Designing a minibinder against enterobactin synthase component D

The target is enterobactin synthase component D from Vibrionaceae: MKLFPWSDNLVSLYLSVDYSPDFISNIELQGIHLPSNFCKAALKRRCEFLAGRACAHQALTYLGHETAGSIGIGRGNEPVWPENIVGSISHCVGHAVASVAHCSEDVVGVGVDIEKVMSRQWANQLSSQIVSLNERHHAAHFDDICQFLTLIFSAKEAIYKAIFPTVQQILDFDSVVLEQIDCDRQELTFATSLILDEYLNSEVNIKVRYSMMDDTHYITWCVIGEHHLKH

The starting design is a 74-residue minibinder: MTQEEIRKEVITVTFDVLHYGRFAHTFGLVTPEEVRVELLERVNEVLGQGASEELAREMIKFAIDFHDLFFGLR

A model of the two together, with the target as the first chain:
Amino acid sequence: MKLFPWSDNLVSLYLSVDYSPDFISNIELQGIHLPSNFCKAALKRRCEFLAGRACAHQALTYLGHETAGSIGIGRGNEPVWPENIVGSISHCVGHAVASVAHCSEDVVGVGVDIEKVMSRQWANQLSSQIVSLNERHHAAHFDDICQFLTLIFSAKEAIYKAIFPTVQQILDFDSVVLEQIDCDRQELTFATSLILDEYLNSEVNIKVRYSMMDDTHYITWCVIGEHHLKH
Amino acid sequence: MTQEEIRKEVITVTFDVLHYGRFAHTFGLVTPEEVRVELLERVNEVLGQGASEELAREMIKFAIDFHDLFFGLR
């Protein structure tokens, strides 16, 4: 597993997924089990689920949580976090990531996302869904529009995961607007749209940190604190 | 609708259904299979507004490929 040193309060772990029965057996020996509705699931799906759970459980261990197996499984197989823990799991083909934190004034929501850099064809077809014309000018920071669009897509997904416990609505991709890219810090700054004014303080921007792996995938992290919420 | 207007509408509908469906799935509200059913219903409704057979085949393939990408099913 690989640890990402993002902040003192957020533990983020990455795992490369091995599509083998041995990968499943090794994780299950740690007390992390597939839900009963996975008995007929393909090997690939079983490995990806367990990889995300393994990342999340190990991240809890780094937080000093000693109760293994404390992450529940909801009706849709979503993670059910322990009391006073916030977290997020994401995976794609061959990759799993998890981020966890103690719930505090500084952290009330966490989102993580991992995405493979999209093809040129998909970038051309999806550009107007992911970014507005006002956001598009930020592509000048990138040699390749595919990297830019993938990063912004992933960043918005991470934001929406982080704010969902507060907002409890599925949001359109224009609900947050990219305002700034700091390539030296690998940090994105987003403003919230008026639709979020009921839930979030519009004077506080949302930050997303990112990393690129082997020119093939973006990982994005978003942390929401009490200061982001409407008072 | 022109064939180009239908194409653009299918792309928009596909993105919306898959984005909303992926989030709903993340929070335990739907399965990827339920999203796939809704996706194809919505895509077929748009295609029914005059899509040629060639456009319909292309757009259904696009929608399925994108669904599989969004849910990691490939």
């Amino acid at each position: 597993m690989k640890l990402f040193p993002w902040s003192d309060n957020l533990v983020s772990l990455y795992l490369s997924v091995d599509y083998s029965p041995d990968f499943i057996s090794n994780i299950e020996l740690q007390g992390i089990h597939l839900p009963s509705n996975f008995c007929k699931a393909a090997l690939k799906r079983r490995c990806e689920f367990l990889a995300g759970r393994a990342c999340a459980h190990q991240a809890l261990t780094y937080l000093g949580h000693e109760t293994a197996g404390s992450i529940g499984i909801g009706r849709g197989n979503e993670p059910v976090w322990p009391e006073n823990i916030v977290g997020s799991i994401s995976h794609c083909v061959g990759h799993a990531v998890a981020s966890v934190a103690h719930c505090s004034e500084d952290v009330v929501g966490v989102g993580v996302d991992i995405e493979k850099v999209m093809s040129r064809q998909w970038a051309n077809q999806l550009s107007s869904q992911i970014v507005s014309l006002n956001e598009r000018h930020h592509a000048a920071h990138f040699d390749d529009i595919c990297q830019f669009l993938t990063l912004i897509f992933s960043a918005k997904e991470a934001i929406y995961k982080a704010i969902f416990p507060t907002v409890q609505q599925i949001l359109d991709f224009d609900s947050v607007v990219l305002e700034q890219i700091d390539c030296d810090r690998q940090e994105l700054t987003f403003a919230t749209s008026l639709i979020l004014d009921e839930y979030l303080n519009s004077e506080v921007n949302i930050k997303v940190r990112y990393s690129m792996m082997d020119d093939t995938h973006y990982i994005t992290w978003c942390v929401i604190g009490e200061h982001h919420l409407k008072h | 609708m022109t064939q180009e207007e239908i194409r653009k509408e299918v792309i928009t509908v596909t993105f919306d259904v898959l984005h909303y469906g992926r989030f709903a799935h993340t929070f335990g509200l739907v399965t990827p299979e339920e999203v796939r059913v809704e996706l194809l219903e919505r895509v077929n409704e748009v295609l029914g507004q005059g899509a040629s057979e060639e456009l319909a085949r292309e757009m259904i393939k696009f929608a399925i490929d994108f669904h599989d990408l969004f849910f990691g099913l490939r």

All structures and outcomes here come from computation, not from experiment.

Is F27Y predicted to bind better or worse than the starting design, our baseline?

Result: Neither; predicted binding is about the same. F27, in the binder's first helix, rests against the target's F164. Tyrosine keeps that contact and adds a hydrogen bond to the backbone of target K161. The bond brings no clear benefit, perhaps because a polar group must give up water to form it. F27 stays.

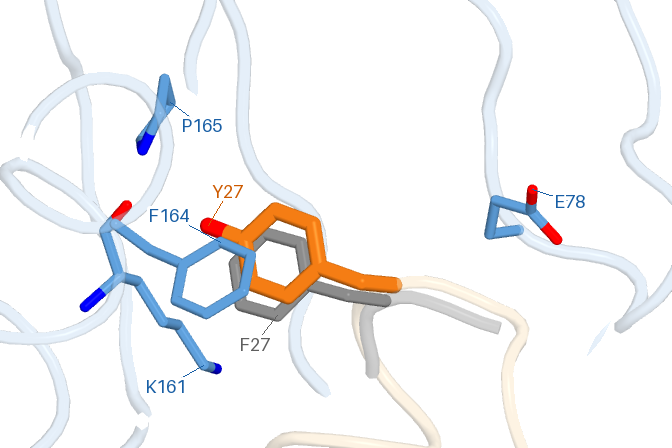
F27Y, with the old side chain in gray, the new one in orange, and target residues E78, K161, F164 and P165 in blue. The close-ups each come from a single predicted structure, whose polar contacts are dashed; the text follows the consensus of the predictions, so the two can differ.

What is F62Y likely to do to binding?

Result: Likely nothing, according to the prediction. F62, in the binder's third helix, lies against target Q125, and tyrosine turns that contact into a hydrogen bond. Elsewhere, binder H19 loses touch with target Y160, and binder R22 moves away from the like charge of target K161. The baseline is unchanged.

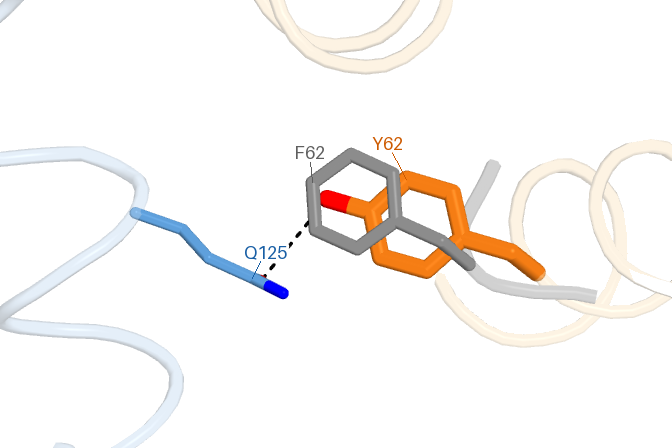
F62Y beside target Q125.

Does the Y20K candidate lose or gain predicted affinity relative to the baseline?

Result: It gains predicted affinity, by a large margin. Y20, in the binder's first helix, touches I170 and hydrogen bonds to D172, both in a target loop. Lysine lies against both residues and forms a salt bridge with D172.

Lysine probably suits this spot because its carbon chain can cover the isoleucine while its positive tip meets the aspartate. The gain comes even though the binder's negative D16 now sits near that same aspartate. Y20K becomes part of the baseline.

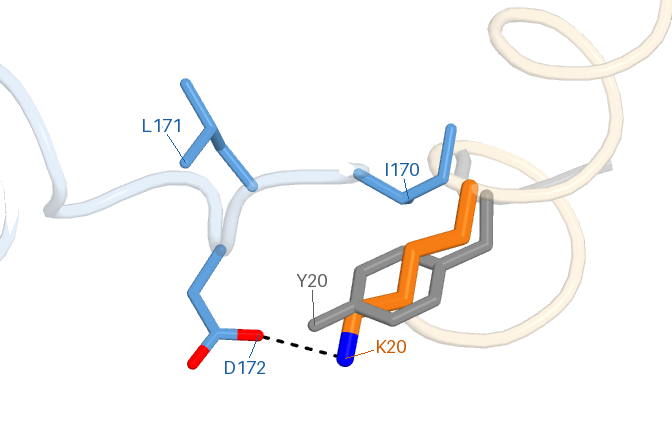
Y20K with target residues I170, L171 and D172.

What happens to modelled binding if we go with H19F?

Result: Nothing really; modelled binding is roughly unchanged. H19, in the binder's first helix, nestles against target Y160 and F173 and hydrogen bonds to E157 and the backbone of L171. Phenylalanine loses those bonds but touches E157 and both aromatic rings, while binder R22 picks up a salt bridge to E157. These contacts may make up for the lost bonds. The baseline keeps H19.

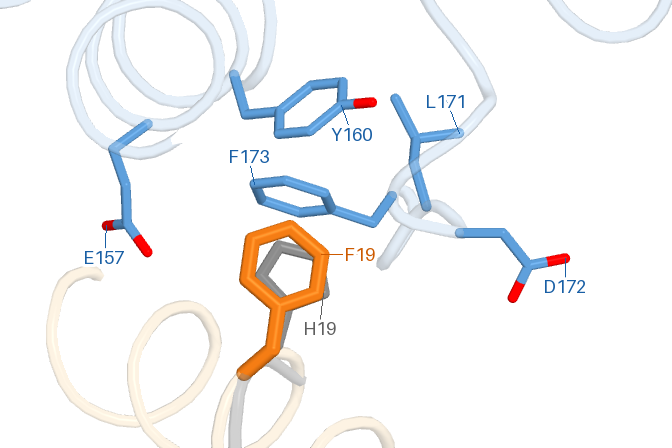
H19F among target residues E157, Y160, L171, D172 and F173.

Should we expect I11T to bind better or worse than the baseline?

Result: Neither; it is expected to bind about as well. I11, in the binder's first helix, leans on target Q125, and the smaller, more polar threonine does the same. That contact apparently does not require a fully hydrophobic side chain. Elsewhere, binder F62 reaches target W122, and binder R22 returns toward target K161. The edit is not kept.

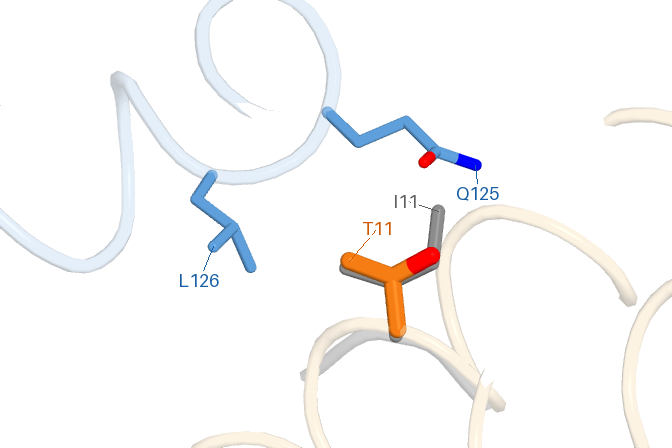
I11T near target Q125 and L126.

What is the likely effect of F66L on binding?

Result: It is predicted to enhance binding greatly. F66, in the binder's third helix, sits against W122 and L126 on a target helix, and leucine keeps the same partners. Around it, binder F62 and D65 gain contact with W122. Meanwhile, binder I11 leaves target Q125, and binder H19 loses its hydrogen bond to target E157 and its contact with Y160.

The contacts alone do not explain so large a gain. One possibility is that leucine fits this hydrophobic patch better than a bulky, flat ring and lets its neighbors settle against the tryptophan. The baseline is now Y20K+F66L.

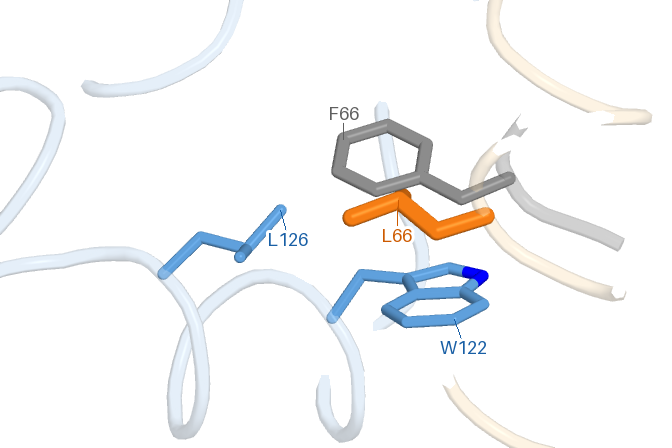
F66L against target W122 and L126.

Is affinity predicted to rise or fall with G72N?

Result: Neither a gain nor a loss is predicted. G72 lies in a binder loop, where its backbone hydrogen bonds to target K44. Asparagine preserves that bond, adds another to the backbone of target H91 and touches C92. Binder H19 also recovers its contacts with target E157 and Y160. Extra contacts do not necessarily make a better candidate, and G72 stays.

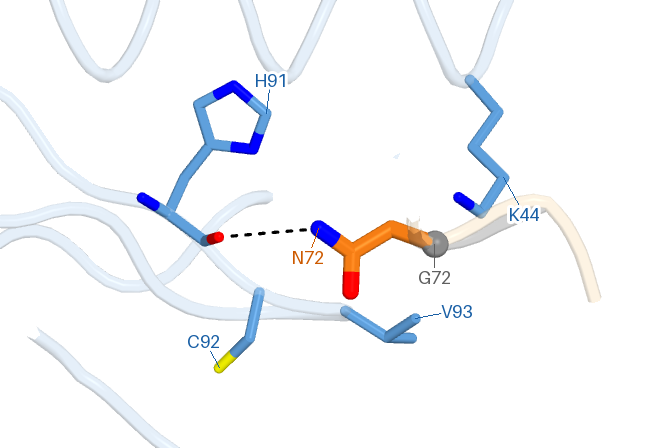
G72N with target residues K44, H91, C92 and V93.

How does computed binding respond to T12R?

Result: Computed binding hardly moves. T12, in the binder's first helix, hydrogen bonds to target Q129, whereas arginine simply lies against that residue. The new positive charge finds no salt bridge on the target, which may be why the longer side chain offers no advantage. The baseline retains T12.

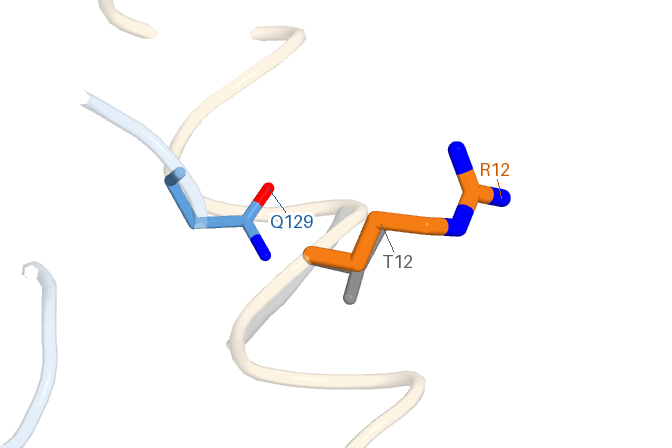
T12R next to target Q129.

Does L29F bind better or worse than the baseline in the prediction?

Result: Neither; the two are predicted to be about level. L29, in a binder loop, only grazes target I170. Phenylalanine rests on target F164 instead, and binder H19 regains its hydrogen bond to target E157 and its contact with Y160. Pairing aromatic rings is chemically reasonable, but it makes no clear difference here, so the edit is left out.

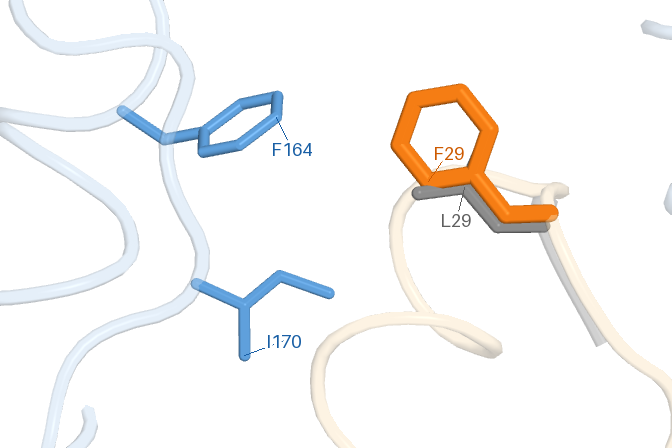
L29F with target F164 and I170.

What is F23I expected to do to binding?

Result: It is expected to enhance it. In the baseline, F23 in the binder's first helix touches target Y160, K161, F164 and I170. Isoleucine keeps only Y160 and I170. One helical turn away, binder H19 recovers its hydrogen bond to target E157 and its contact with Y160, although binder R22 comes near the positive target K161.

A compact, branched side chain may let this stretch of helix sit more comfortably. The recovery at H19 is unlikely to be the whole explanation, since G72N and L29F restore the same contacts without a gain. The baseline becomes Y20K+F23I+F66L.

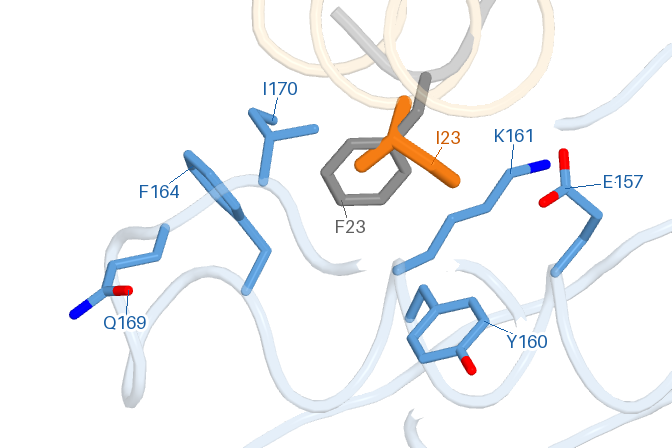
F23I among target residues including Y160, K161, F164 and I170.

Does F27M add to or take away from modelled affinity?

Result: Modelled affinity shows neither gain nor loss. Binder F27 now lies across K161, F164 and P165 on a target helix. Methionine holds on to K161 and F164 but not P165, and binder I23 gains contact with target E157. Taken with F27Y, this suggests that several large, mostly hydrophobic side chains can serve here. F27 remains.

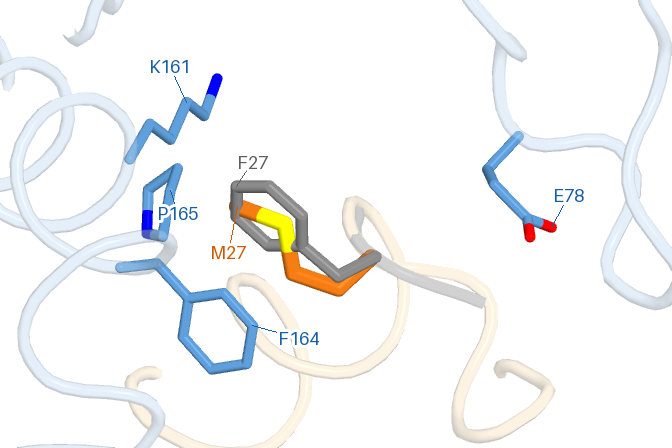
F27M with target residues E78, K161, F164 and P165.

What happens to predicted binding with L66P?

Result: Predicted binding gets weaker. Binder L66 sits against target W122 and L126, while proline makes no lasting contact with the target. In the same binder helix, F62 loses target Q125 and D65 loses W122. The first helix picks up contacts through I11, T12 and F15, but these evidently do not compensate.

Proline lacks both leucine's reach and the backbone NH that a helix uses for hydrogen bonding, so it may distort the helix as well as vacate the patch. The baseline keeps L66.

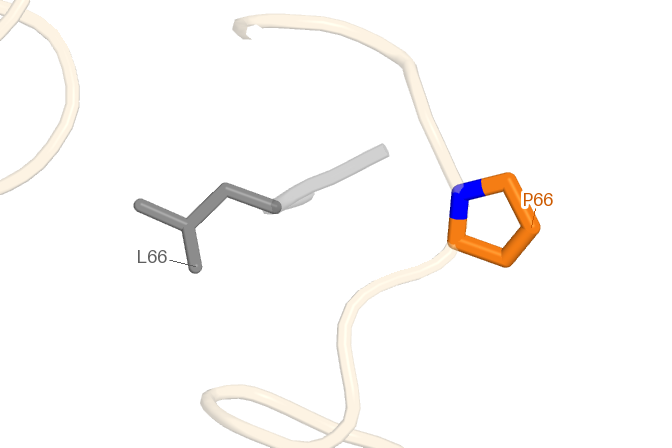
L66P, with the old binder superimposed on the new pose.

Is the I11V candidate computed to bind better or worse than the baseline?

Result: Neither; computed binding is much the same. In this baseline, I11 in the binder's first helix only skims target Q125, L126 and Q129, and valine, one carbon smaller, does likewise. With so little contact, there is probably little to lose by trimming it. I11 stays.

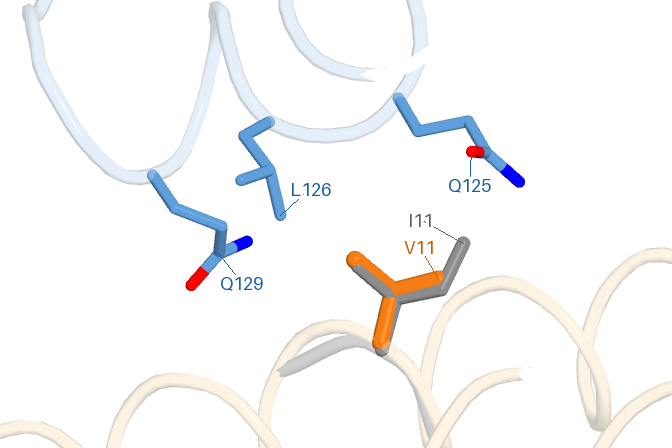
I11V near target Q125, L126 and Q129.

What effect is G72Y likely to have on binding?

Result: Likely none, by the prediction. Tyrosine keeps the binder loop's backbone hydrogen bond to target K44, and its ring adds no contact. Nearby, binder R74 forms hydrogen bonds to the target backbone at H91, V93 and I114. As with G72N, new bonds at this end of the binder bring no clear benefit, and the edit is not carried forward.

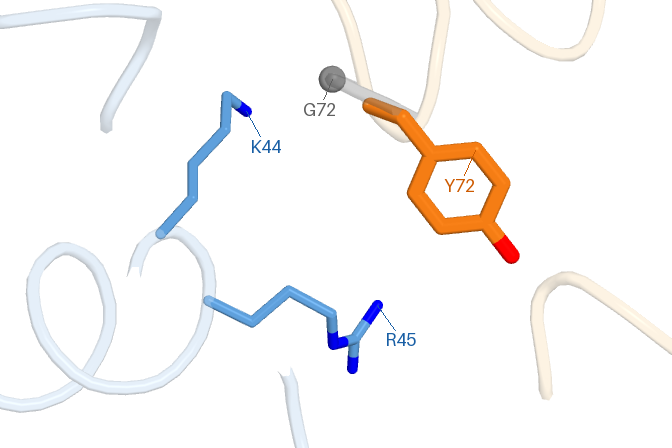
G72Y beside target K44 and R45.

Is F15L predicted to lose or gain affinity relative to the baseline?

Result: It loses a great deal of predicted affinity. F15, in the binder's first helix, fits among target Q129, I130, F153 and F173. Leucine keeps Q129 and F173 and picks up L126, but no longer reaches I130 or F153. Binder K20 also stops lying against target D172, and binder D65 leaves target W122. New contacts from binder I11 and R74 do not offset the loss.

This largely hydrophobic pocket seems to need the size and aromatic face of phenylalanine. The same swap that helps at binder position 66 hurts here, so F15 stays.

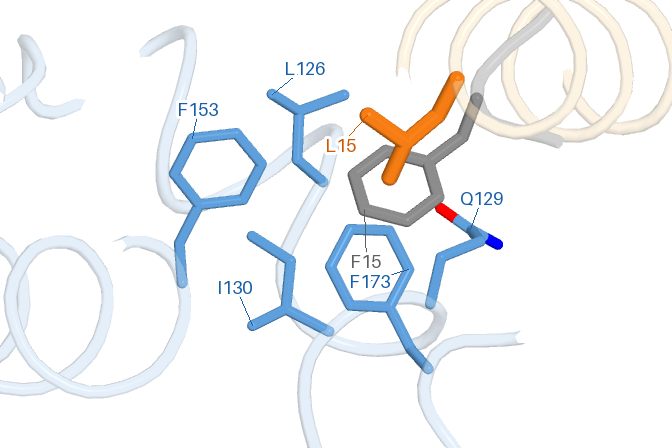
F15L among target residues L126, Q129, I130, F153 and F173.

The best design overall is Y20K+F23I+F66L, predicted to bind far better than the start and with a confidently modelled interface: MTQEEIRKEVITVTFDVLHKGRIAHTFGLVTPEEVRVELLERVNEVLGQGASEELAREMIKFAIDLHDLFFGLR

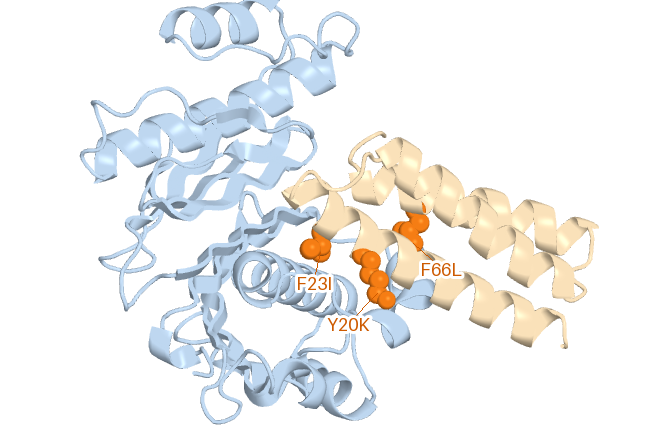
The final complex, with the target in pale blue, the binder in pale orange, and the side chains changed by Y20K+F23I+F66L as orange spheres.

The predictions favor a binder that meets this target with its first and third helices, using hydrophobic side chains sized to each site. Binder position 15 does best with phenylalanine reaching target I130, F153 and F173. Smaller aliphatic side chains outrank phenylalanine at position 23, where isoleucine meets target Y160 and I170, and at position 66, where leucine meets target W122 and L126. Position 27, against target F164, accepts phenylalanine, tyrosine or methionine.

Among polar contacts, the clearest predicted preference is for lysine at binder position 20, opposite target D172. The modelled interface also has binder R22 forming salt bridges with target D113, E115 and E157, and binder L69 and F70 resting on target W122 and F153, respectively, though no candidate tests those positions. The edits tried at binder positions 11, 12, 19, 29, 62 and 72 make little difference.

The predictions argue against shrinking binder F15 to leucine, placing proline at position 66, or relying on extra hydrogen bonds alone. They favor an aromatic ring at 15, a positive charge at 20, and compact, branched hydrophobic side chains at 23 and 66.